The target is a YlbF family regulator from Verrucomicrobiota.

Target sequence: MDTGLESGPVLEKTIELCEAIVSQPAFAALRRDIDTFMGDNEAMQLYRDVAEKGQELSFKQQSGAGLTLEDISSFEQQRENLLRNNVARAFIEAQQQLNRVQQNVTRYINKTFELGRVPGPEDFGSCGPECSCGG

Starting minibinder sequence: NNPFLIIMQNAQRLSPETFQEFRSLSYRLHLARKRIRESPSEEDRREEERVLRELKRLARKYLGVSDRTFDLLQAQGFSIFALIFFFRHFAPN

A model of the two together, with the target as the first chain:
């Protein structure tokens, strides 16, 4: 079965975009930081502690119980311990940069479909969709 | 293998309804496994199997996580919902 994107100019440019993304230093750093993180028992355990605590709190809410100040304080302390670990912090910072790149690409694609033309910087003014009339 | 990257990217875009579905299924899985440890039964084993199948379906559909990747994460001690929660609610300053 043929698809409209397999051999067209859109697919070609999409592949070029993907190549640009993987060439970004932040993307390469994220890959390296994941490998380092996966081999770092201390960082991995700190991450497991935070993830497990978060899941426990979610289950406590699901059971009908409210969260106490001690529950919240304990989770925040474990989050701080994780962030003090250099391996974990580097991983998290790289994740944030990747998220910003992905959001920006998505913004341009979405705006293109909305406008029916290639967007320029003026189409993303300081008060775009985020600045709805409610606010 | 970089399953964290795929989950990170997609977890932040989950609708509240899909997030709740992951949470509810993970809670059901937790309860079923607790009951099996306390008193094994065919009914609870079928519930565990059914919930895992549904979690894998959601992971494929909403996270782009294959069954193989799902199984590898579980073998390494990572709950799929714990990862979703981490990536949704972890906000650095």
């Amino acid at each position: 079965m043929d698809t409209g994107l397999e051999s067209g100019p859109v697919l070609e440019k999409t592949i070029e975009l993907c190549e640009a993304i993987v060439s970004q230093p932040a993307f390469a750093a994220l890959r390296r930081d994941i490998d380092t993180f996966m081999g770092d028992n201390e960082a991995m355990q700190l991450y497991r502690d935070v993830a497990e605590k978060g899941q426990e709190l979610s289950f406590k809410q699901q059971s009908g119980a409210g969260l106490t100040l001690e529950d919240i304080s304990s989770f925040e302390q474990q989050r701080e311990n994780l962030l003090r670990n250099n391996v974990a912090r580097a991983f998290i910072e790289a994740q944030q940069q990747l998220n910003r790149v992905q959001q920006n690409v998505t913004r341009y694609i979405n705006k293109t479909f909305e406008l029916g033309r290639v967007p320029g910087p003026e189409d993303f003014g300081s008060c775009g969709p985020e600045c709805s009339c409610g606010g | 293998n970089n399953p964290f990257l795929i989950i990170m990217q997609n977890a932040q875009r989950l609708s509240p309804e899909t997030f709740q579905e992951f949470r509810s299924l993970s809670y059901r899985l937790h309860l079923a496994r607790k009951r099996i440890r306390e008193s094994p039964s065919e009914e609870d084993r079928r519930e565990e199997e059914r919930v895992l199948r549904e979690l894998k379906r959601l992971a494929r559909k909403y996270l782009g996580v294959s069954d193989r990747t799902f199984d590898l994460l579980q073998a390494q001690g990572f709950s799929i919902f714990a990862l979703i929660f981490f990536f949704r609610h972890f906000a650095p300053n």

The structures and binding effects described here are computed predictions that only experiments could confirm.

## Step 1: A91M

The starting design serves as the first reference. Its loop residue A91, whose backbone forms a hydrogen bond with target R79, becomes methionine. The replacement is predicted to boost binding. M91 lies against target I92 and Q96, suggesting that the longer side chain covers surface beyond alanine's reach. This design becomes the reference, on which further replacements are made and judged.

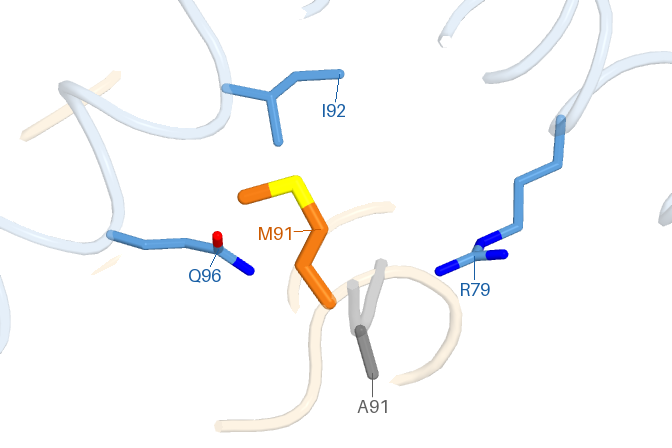
A91M beside target R79, I92 and Q96, with the old side chain in gray, the new one in orange and target residues in blue. Throughout, dashed lines are the polar contacts of just the one model drawn; the text follows the consensus of the predictions, so the two can differ.

## Step 2: H30Y

In the binder's second helix, H30 rests against target F59. With tyrosine in its place, predicted binding is about the same, and the reference stands. Y30 also meets F59, so either ring seems adequate here. A new hydrogen bond from binder Q12 to target N99 brings no evident advantage.

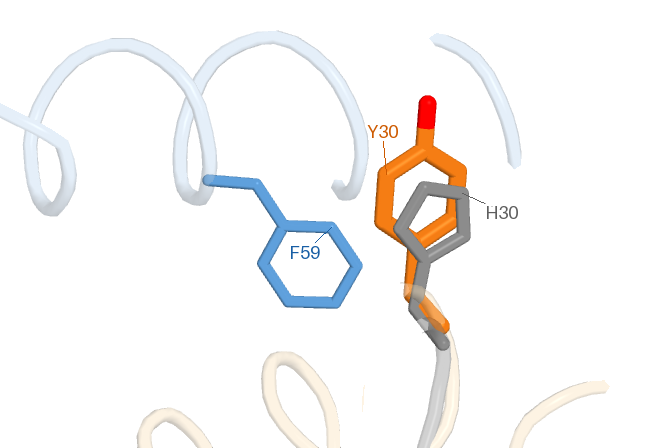
H30Y next to target F59.

## Step 3: S39R

Arginine replaces S39, a binder loop residue with no lasting contact with the target. Binding is expected to remain much as it was. R39 also stays clear of the target, which probably explains why its added length and charge matter little. The reference keeps serine.

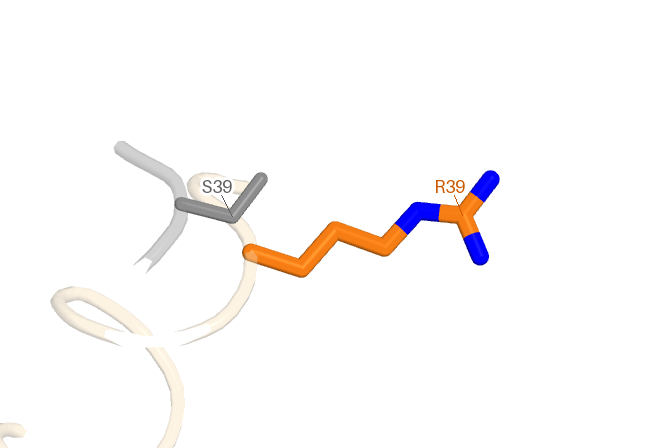
S39R, with no target residue near enough to be drawn.

## Step 4: F4V and S24T

F4, in the binder's first helix, contacts target M38, Y47 and F91 and makes a backbone hydrogen bond to Q95. S24, in the second helix, hydrogen-bonds to target Q62. Replacing them with valine and threonine is predicted to diminish binding, and neither is kept.

T24 preserves the bond to Q62, but V4 only grazes Y47 and F91. Binder L5 also loses target L98, and binder Q9 loses its hydrogen bond to target Q102. A loosened first helix is the likely cause, although the paired replacements prevent a firm assignment.

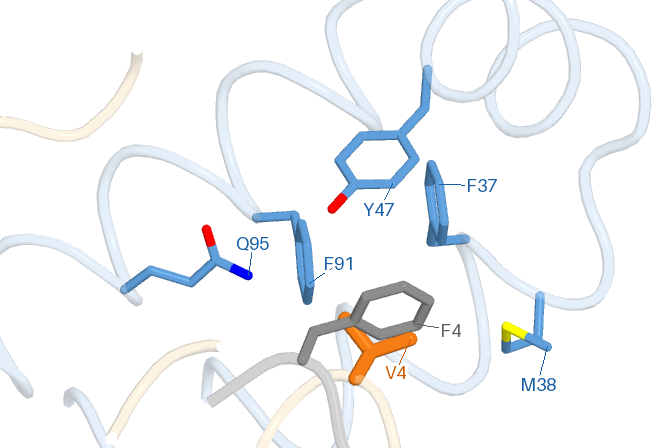
F4V among target F37, M38, Y47, F91 and Q95.

## Step 5: F4L

Binder F4, with the same contacts to target M38, Y47, F91 and Q95, now changes alone to leucine. This is predicted to diminish binding, so F4 stays. L4 retains only M38. The links from binder L5 and Q9 disappear again, and binder F90 parts from target L82. Since valine and leucine are both hydrophobic, the site appears to need the reach or flat face of the ring as well.

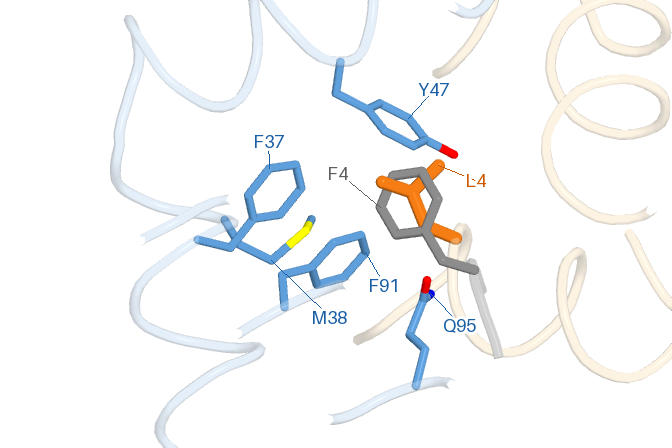
F4L among target F37, M38, Y47, F91 and Q95.

## Step 6: R23S and Y27F

Along the binder's second helix, R23 touches and hydrogen-bonds to target S58 and Q62, while Y27 lies against F59 and Q62. They become serine and phenylalanine. Together the replacements are predicted to diminish binding, and both are dropped.

S23 still bonds to Q62 but no longer reaches S58, and binder S24 loses its bond to Q62. F27 keeps the tyrosine's partners and adds target S63. A thinner polar network may be responsible, but neither replacement is tested alone.

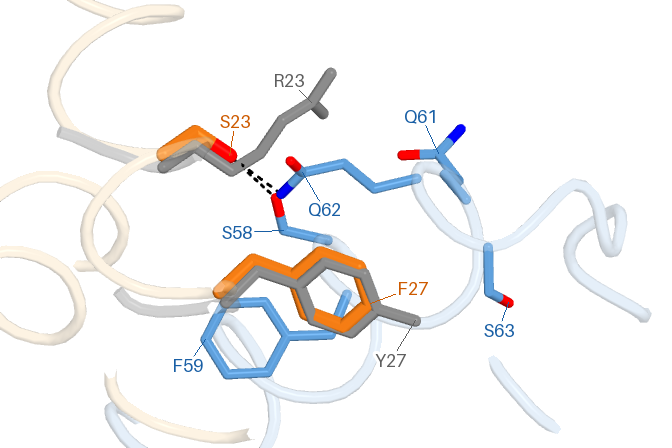
R23S and Y27F with target S58, F59, Q61, Q62 and S63.

## Step 7: M8Q

Glutamine takes the place of M8, which touches target Q95 and N99 from the binder's first helix. The change is predicted to boost binding and joins M91 in the reference. Q8 stays against Q95 and now hydrogen-bonds to it. Glutamine is similar to methionine in length, but its amide can donate and accept hydrogen bonds, which plausibly suits this polar patch better.

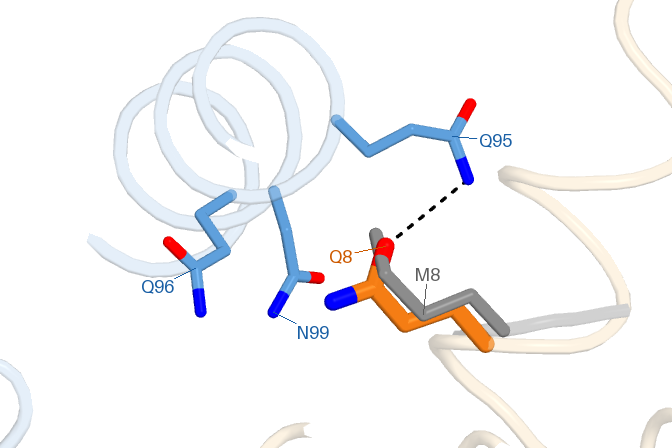
M8Q near target Q95, Q96 and N99.

## Step 8: L5F

On the same binder helix, L5 contacts target L98. Phenylalanine here leaves predicted binding essentially unchanged, and the reference retains leucine. F5 spreads across target L98, N99 and Q102. The added partners are polar and may offer little reward for a larger nonpolar surface.

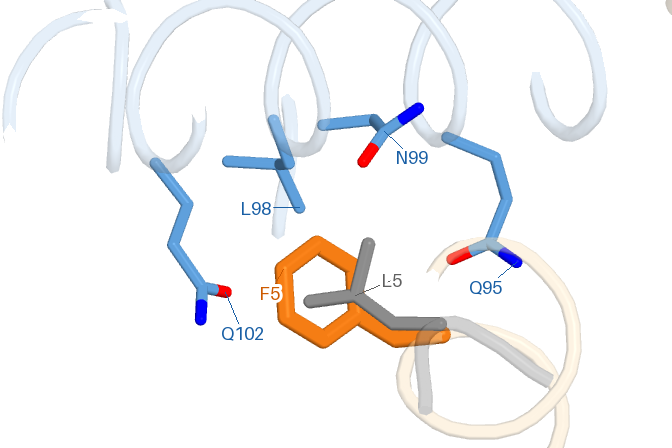
L5F alongside target Q95, L98, N99 and Q102.

## Step 9: F81N

F81, in the binder's fifth helix, covers target Q55, S58 and F59. Its replacement by asparagine is predicted to diminish binding and is not carried forward. N81 merely brushes Q55, and binder R23 loses its hydrogen bond to target Q62. The short amide probably cannot fill the ring's space, and the gap may unsettle nearby contacts.

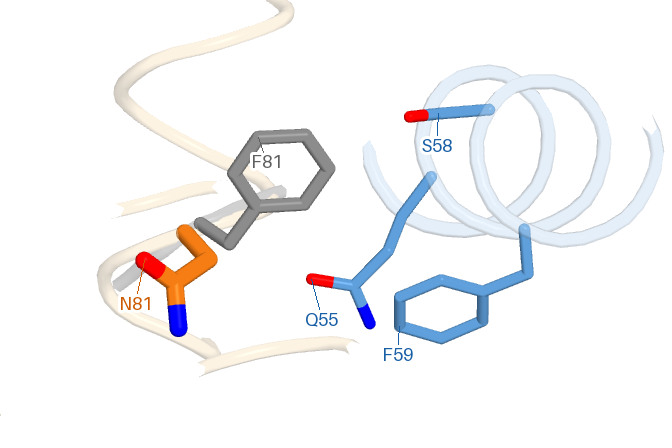
F81N facing target Q55, S58 and F59.

## Step 10: F90N

Farther along the fifth helix, binder F90 sits against target R79, L82 and L83. Asparagine at this position is predicted to diminish binding, leaving the reference as it is. N90 gives up those partners and touches target F75 instead. A polar amide is presumably a poor match for a surface rich in nonpolar side chains.

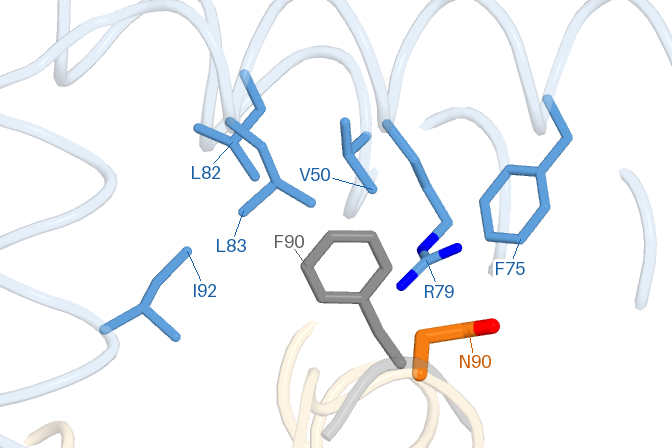
F90N with target V50, F75, R79, L82, L83 and I92.

## Step 11: F87S

Serine replaces binder F87, a fifth-helix residue in only glancing contact with target Y47 and Q95. Computed binding holds roughly steady, and the change is not adopted. S87 has no persistent target partner, and binder N2 loses a hydrogen bond to Q95. Despite its size, the original ring appears to contribute little to recognition.

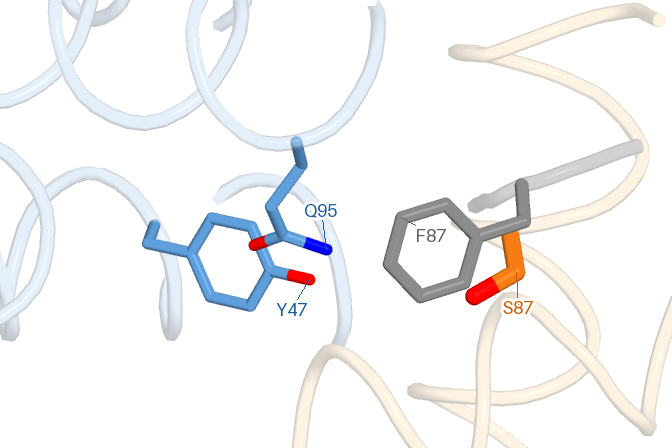
F87S near target Y47 and Q95.

## Step 12: F90V

Binder F90, still against target R79, L82 and L83, now becomes valine. No appreciable change in binding is predicted, so the reference keeps F90. V90 contacts target V50, F75 and R79, while binder Q9 gains contact with target N99. Valine and asparagine are both much smaller than phenylalanine, so their different outcomes suggest that nonpolar character matters more than size here.

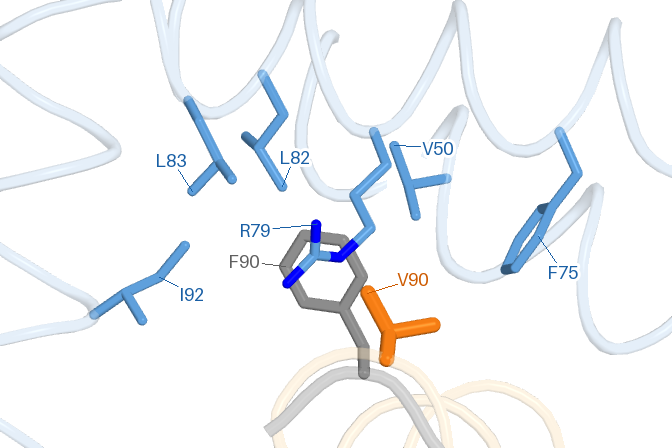
F90V with target V50, F75, R79, L82, L83 and I92.

## Step 13: S24G and M91F

Glycine replaces binder S24, the hydrogen-bond partner of target Q62, and phenylalanine replaces M91, which contacts target I92 and Q96. The pair is predicted to diminish binding and is set aside. G24 only skims Q62, whereas F91 keeps the methionine's partners. Glycine lacks the hydroxyl and tends to destabilize helices, making it a plausible cause, but a poorer fit of the rigid ring cannot be excluded.

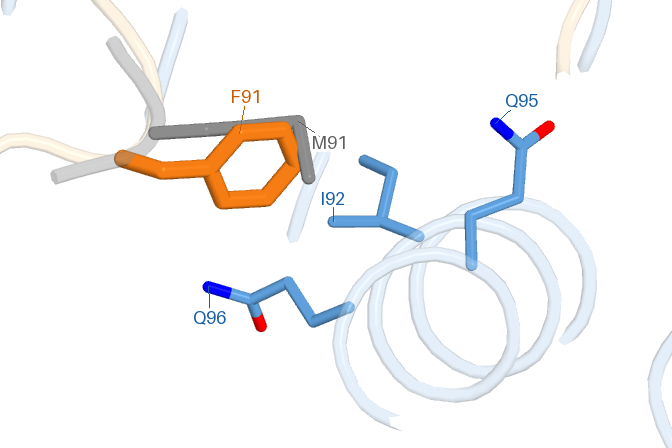
M91F beside target I92, Q95 and Q96.

## Step 14: F85D

From the binder's fifth helix, F85 lies over target G54 and S58. Changing it to aspartate is predicted to diminish binding, and F85 remains. D85 makes only faint contact with target G54, Q55 and S58, and binder L5 separates from target L98. Glycine leaves room on a helix surface for a ring to settle. Aspartate likely fills that room poorly, and its charge is costly to remove from water.

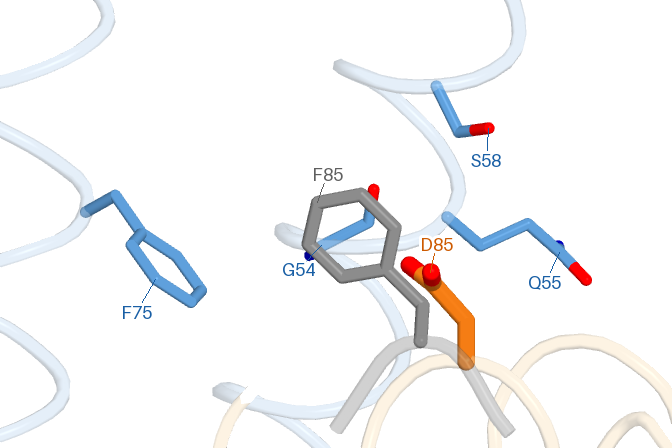
F85D opposite target G54, Q55, S58 and F75.

## Step 15: Q76M and F86M

Q76, in the binder's fourth helix, makes a backbone hydrogen bond to target R48. F86, in the fifth, contacts target Y47, V50, A51 and L82. Methionine at both positions is predicted to boost binding, and this design becomes the reference.

M76 keeps the backbone bond and reaches target M38 and M44. M86 holds Y47, V50 and A51 but releases L82. Nearby, binder F78 gains target A51, while binder L83 loses Y47. The flexible nonpolar chains may conform better to this surface, though this step cannot divide the credit between them.

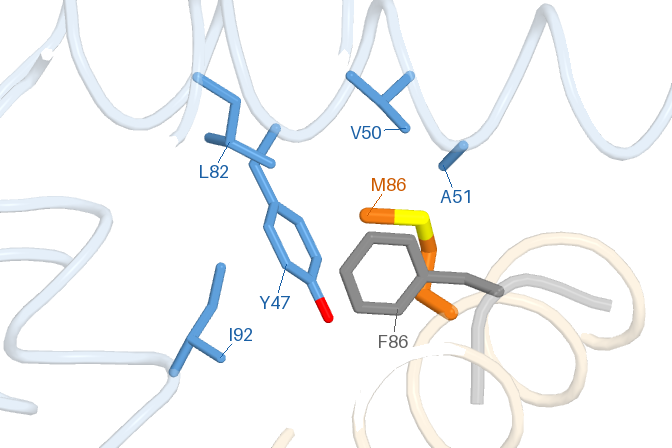
F86M among target Y47, V50, A51, L82 and I92.

## Step 16: Q9R and M86F

Binder Q9, which lightly touches target N99 and Q102 from the first helix, becomes arginine. M86, against target Y47, V50 and A51, returns to phenylalanine. The combination is predicted to diminish binding and is not retained. R9 lies against Q102 and hydrogen-bonds to it, and F86 regains target L82, but binder F78 loses A51. These mixed changes do not clearly explain the result.

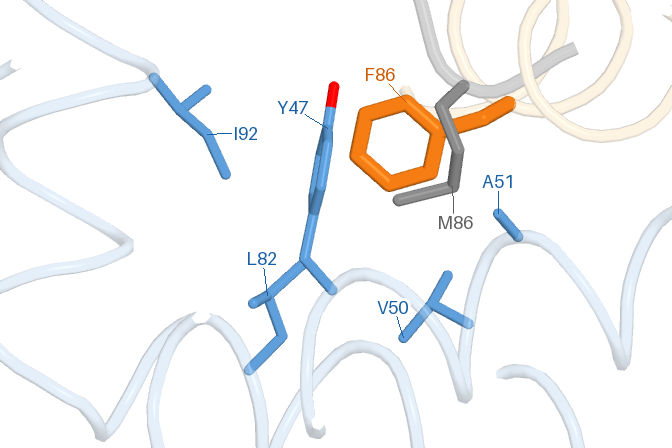
M86F among target Y47, V50, A51, L82 and I92.

## Step 17: M86F

Binder M86, with its contacts to target Y47, V50 and A51, now reverts to phenylalanine alone. The reversal is predicted to diminish binding, so methionine stays. F86 exchanges A51 for target L82, and binder L83 recovers Y47. With M76 present, methionine is therefore the favored residue of the two at position 86, perhaps because it bends where a ring cannot. The preceding outcome need not reflect any harm from Q9R.

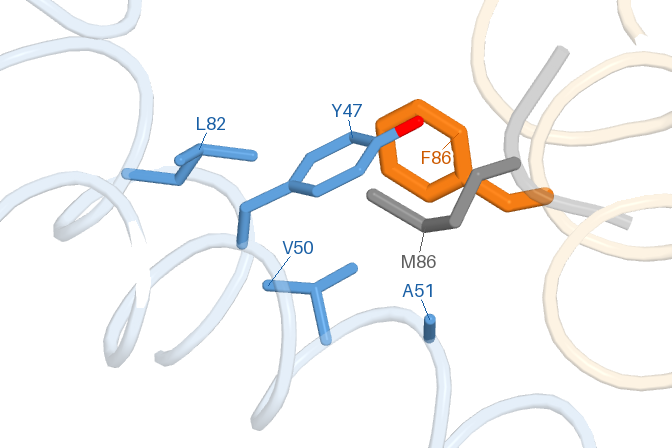
M86F with target Y47, V50, A51 and L82.

## Step 18: F78V

Valine replaces F78, a binder loop residue nestled against target M44, Y47, R48 and A51. This is predicted to diminish binding greatly, and the reference is unchanged. V78 reaches only R48. Binder L83 gains contact with Y47 and binder N93 hydrogen-bonds to target N99, but these gains do not compensate. The ring likely acts as an anchor, spanning helical turns that valine is too short to bridge.

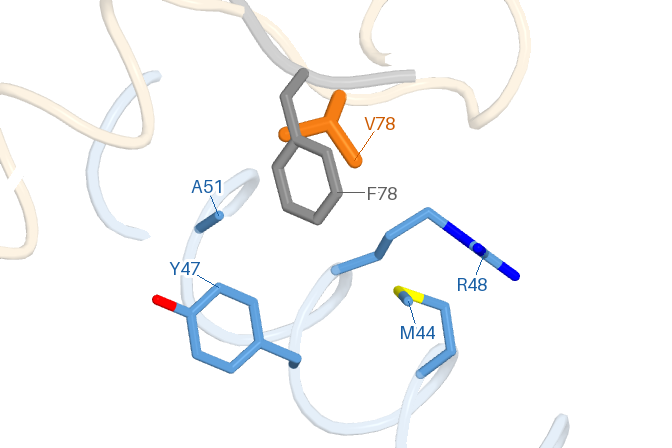
F78V against target M44, Y47, R48 and A51.

## What the target favors

The best design carries M8Q, Q76M, F86M and A91M. Together they are predicted to boost binding greatly over the starting design, and the interface is modelled with confidence.

Final sequence: NNPFLIIQQNAQRLSPETFQEFRSLSYRLHLARKRIRESPSEEDRREEERVLRELKRLARKYLGVSDRTFDLLQAMGFSIFALIFMFRHFMPN

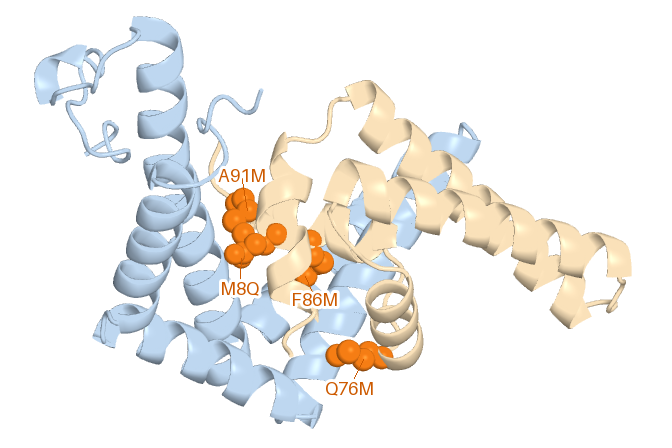
The final complex, with the target in pale blue, the binder in pale orange and side chains that differ from the start as orange spheres.

The predictions favor a binder anchored by aromatic rings: F78 against target M44, Y47, R48 and A51; F4 against M38, Y47 and F91; F81 across Q55, S58 and F59; and F85 over G54. Around these anchors they favor flexible nonpolar side chains, with methionine at binder positions 86 and 91. Methionine also fits at 76, although its separate benefit is not established. Position 90 appears to need a hydrophobic residue, with valine serving about as well as phenylalanine.

At the target's glutamines, the predictions favor hydrogen-bond partners: binder Q8 for Q95 and, less certainly, R23 and S24 for Q62. They show no gain from the larger residues tried at binder positions 5, 30 and 39. They argue against smaller aliphatic residues at 4 and especially 78, and against short polar or charged residues at 81, 85 and 90.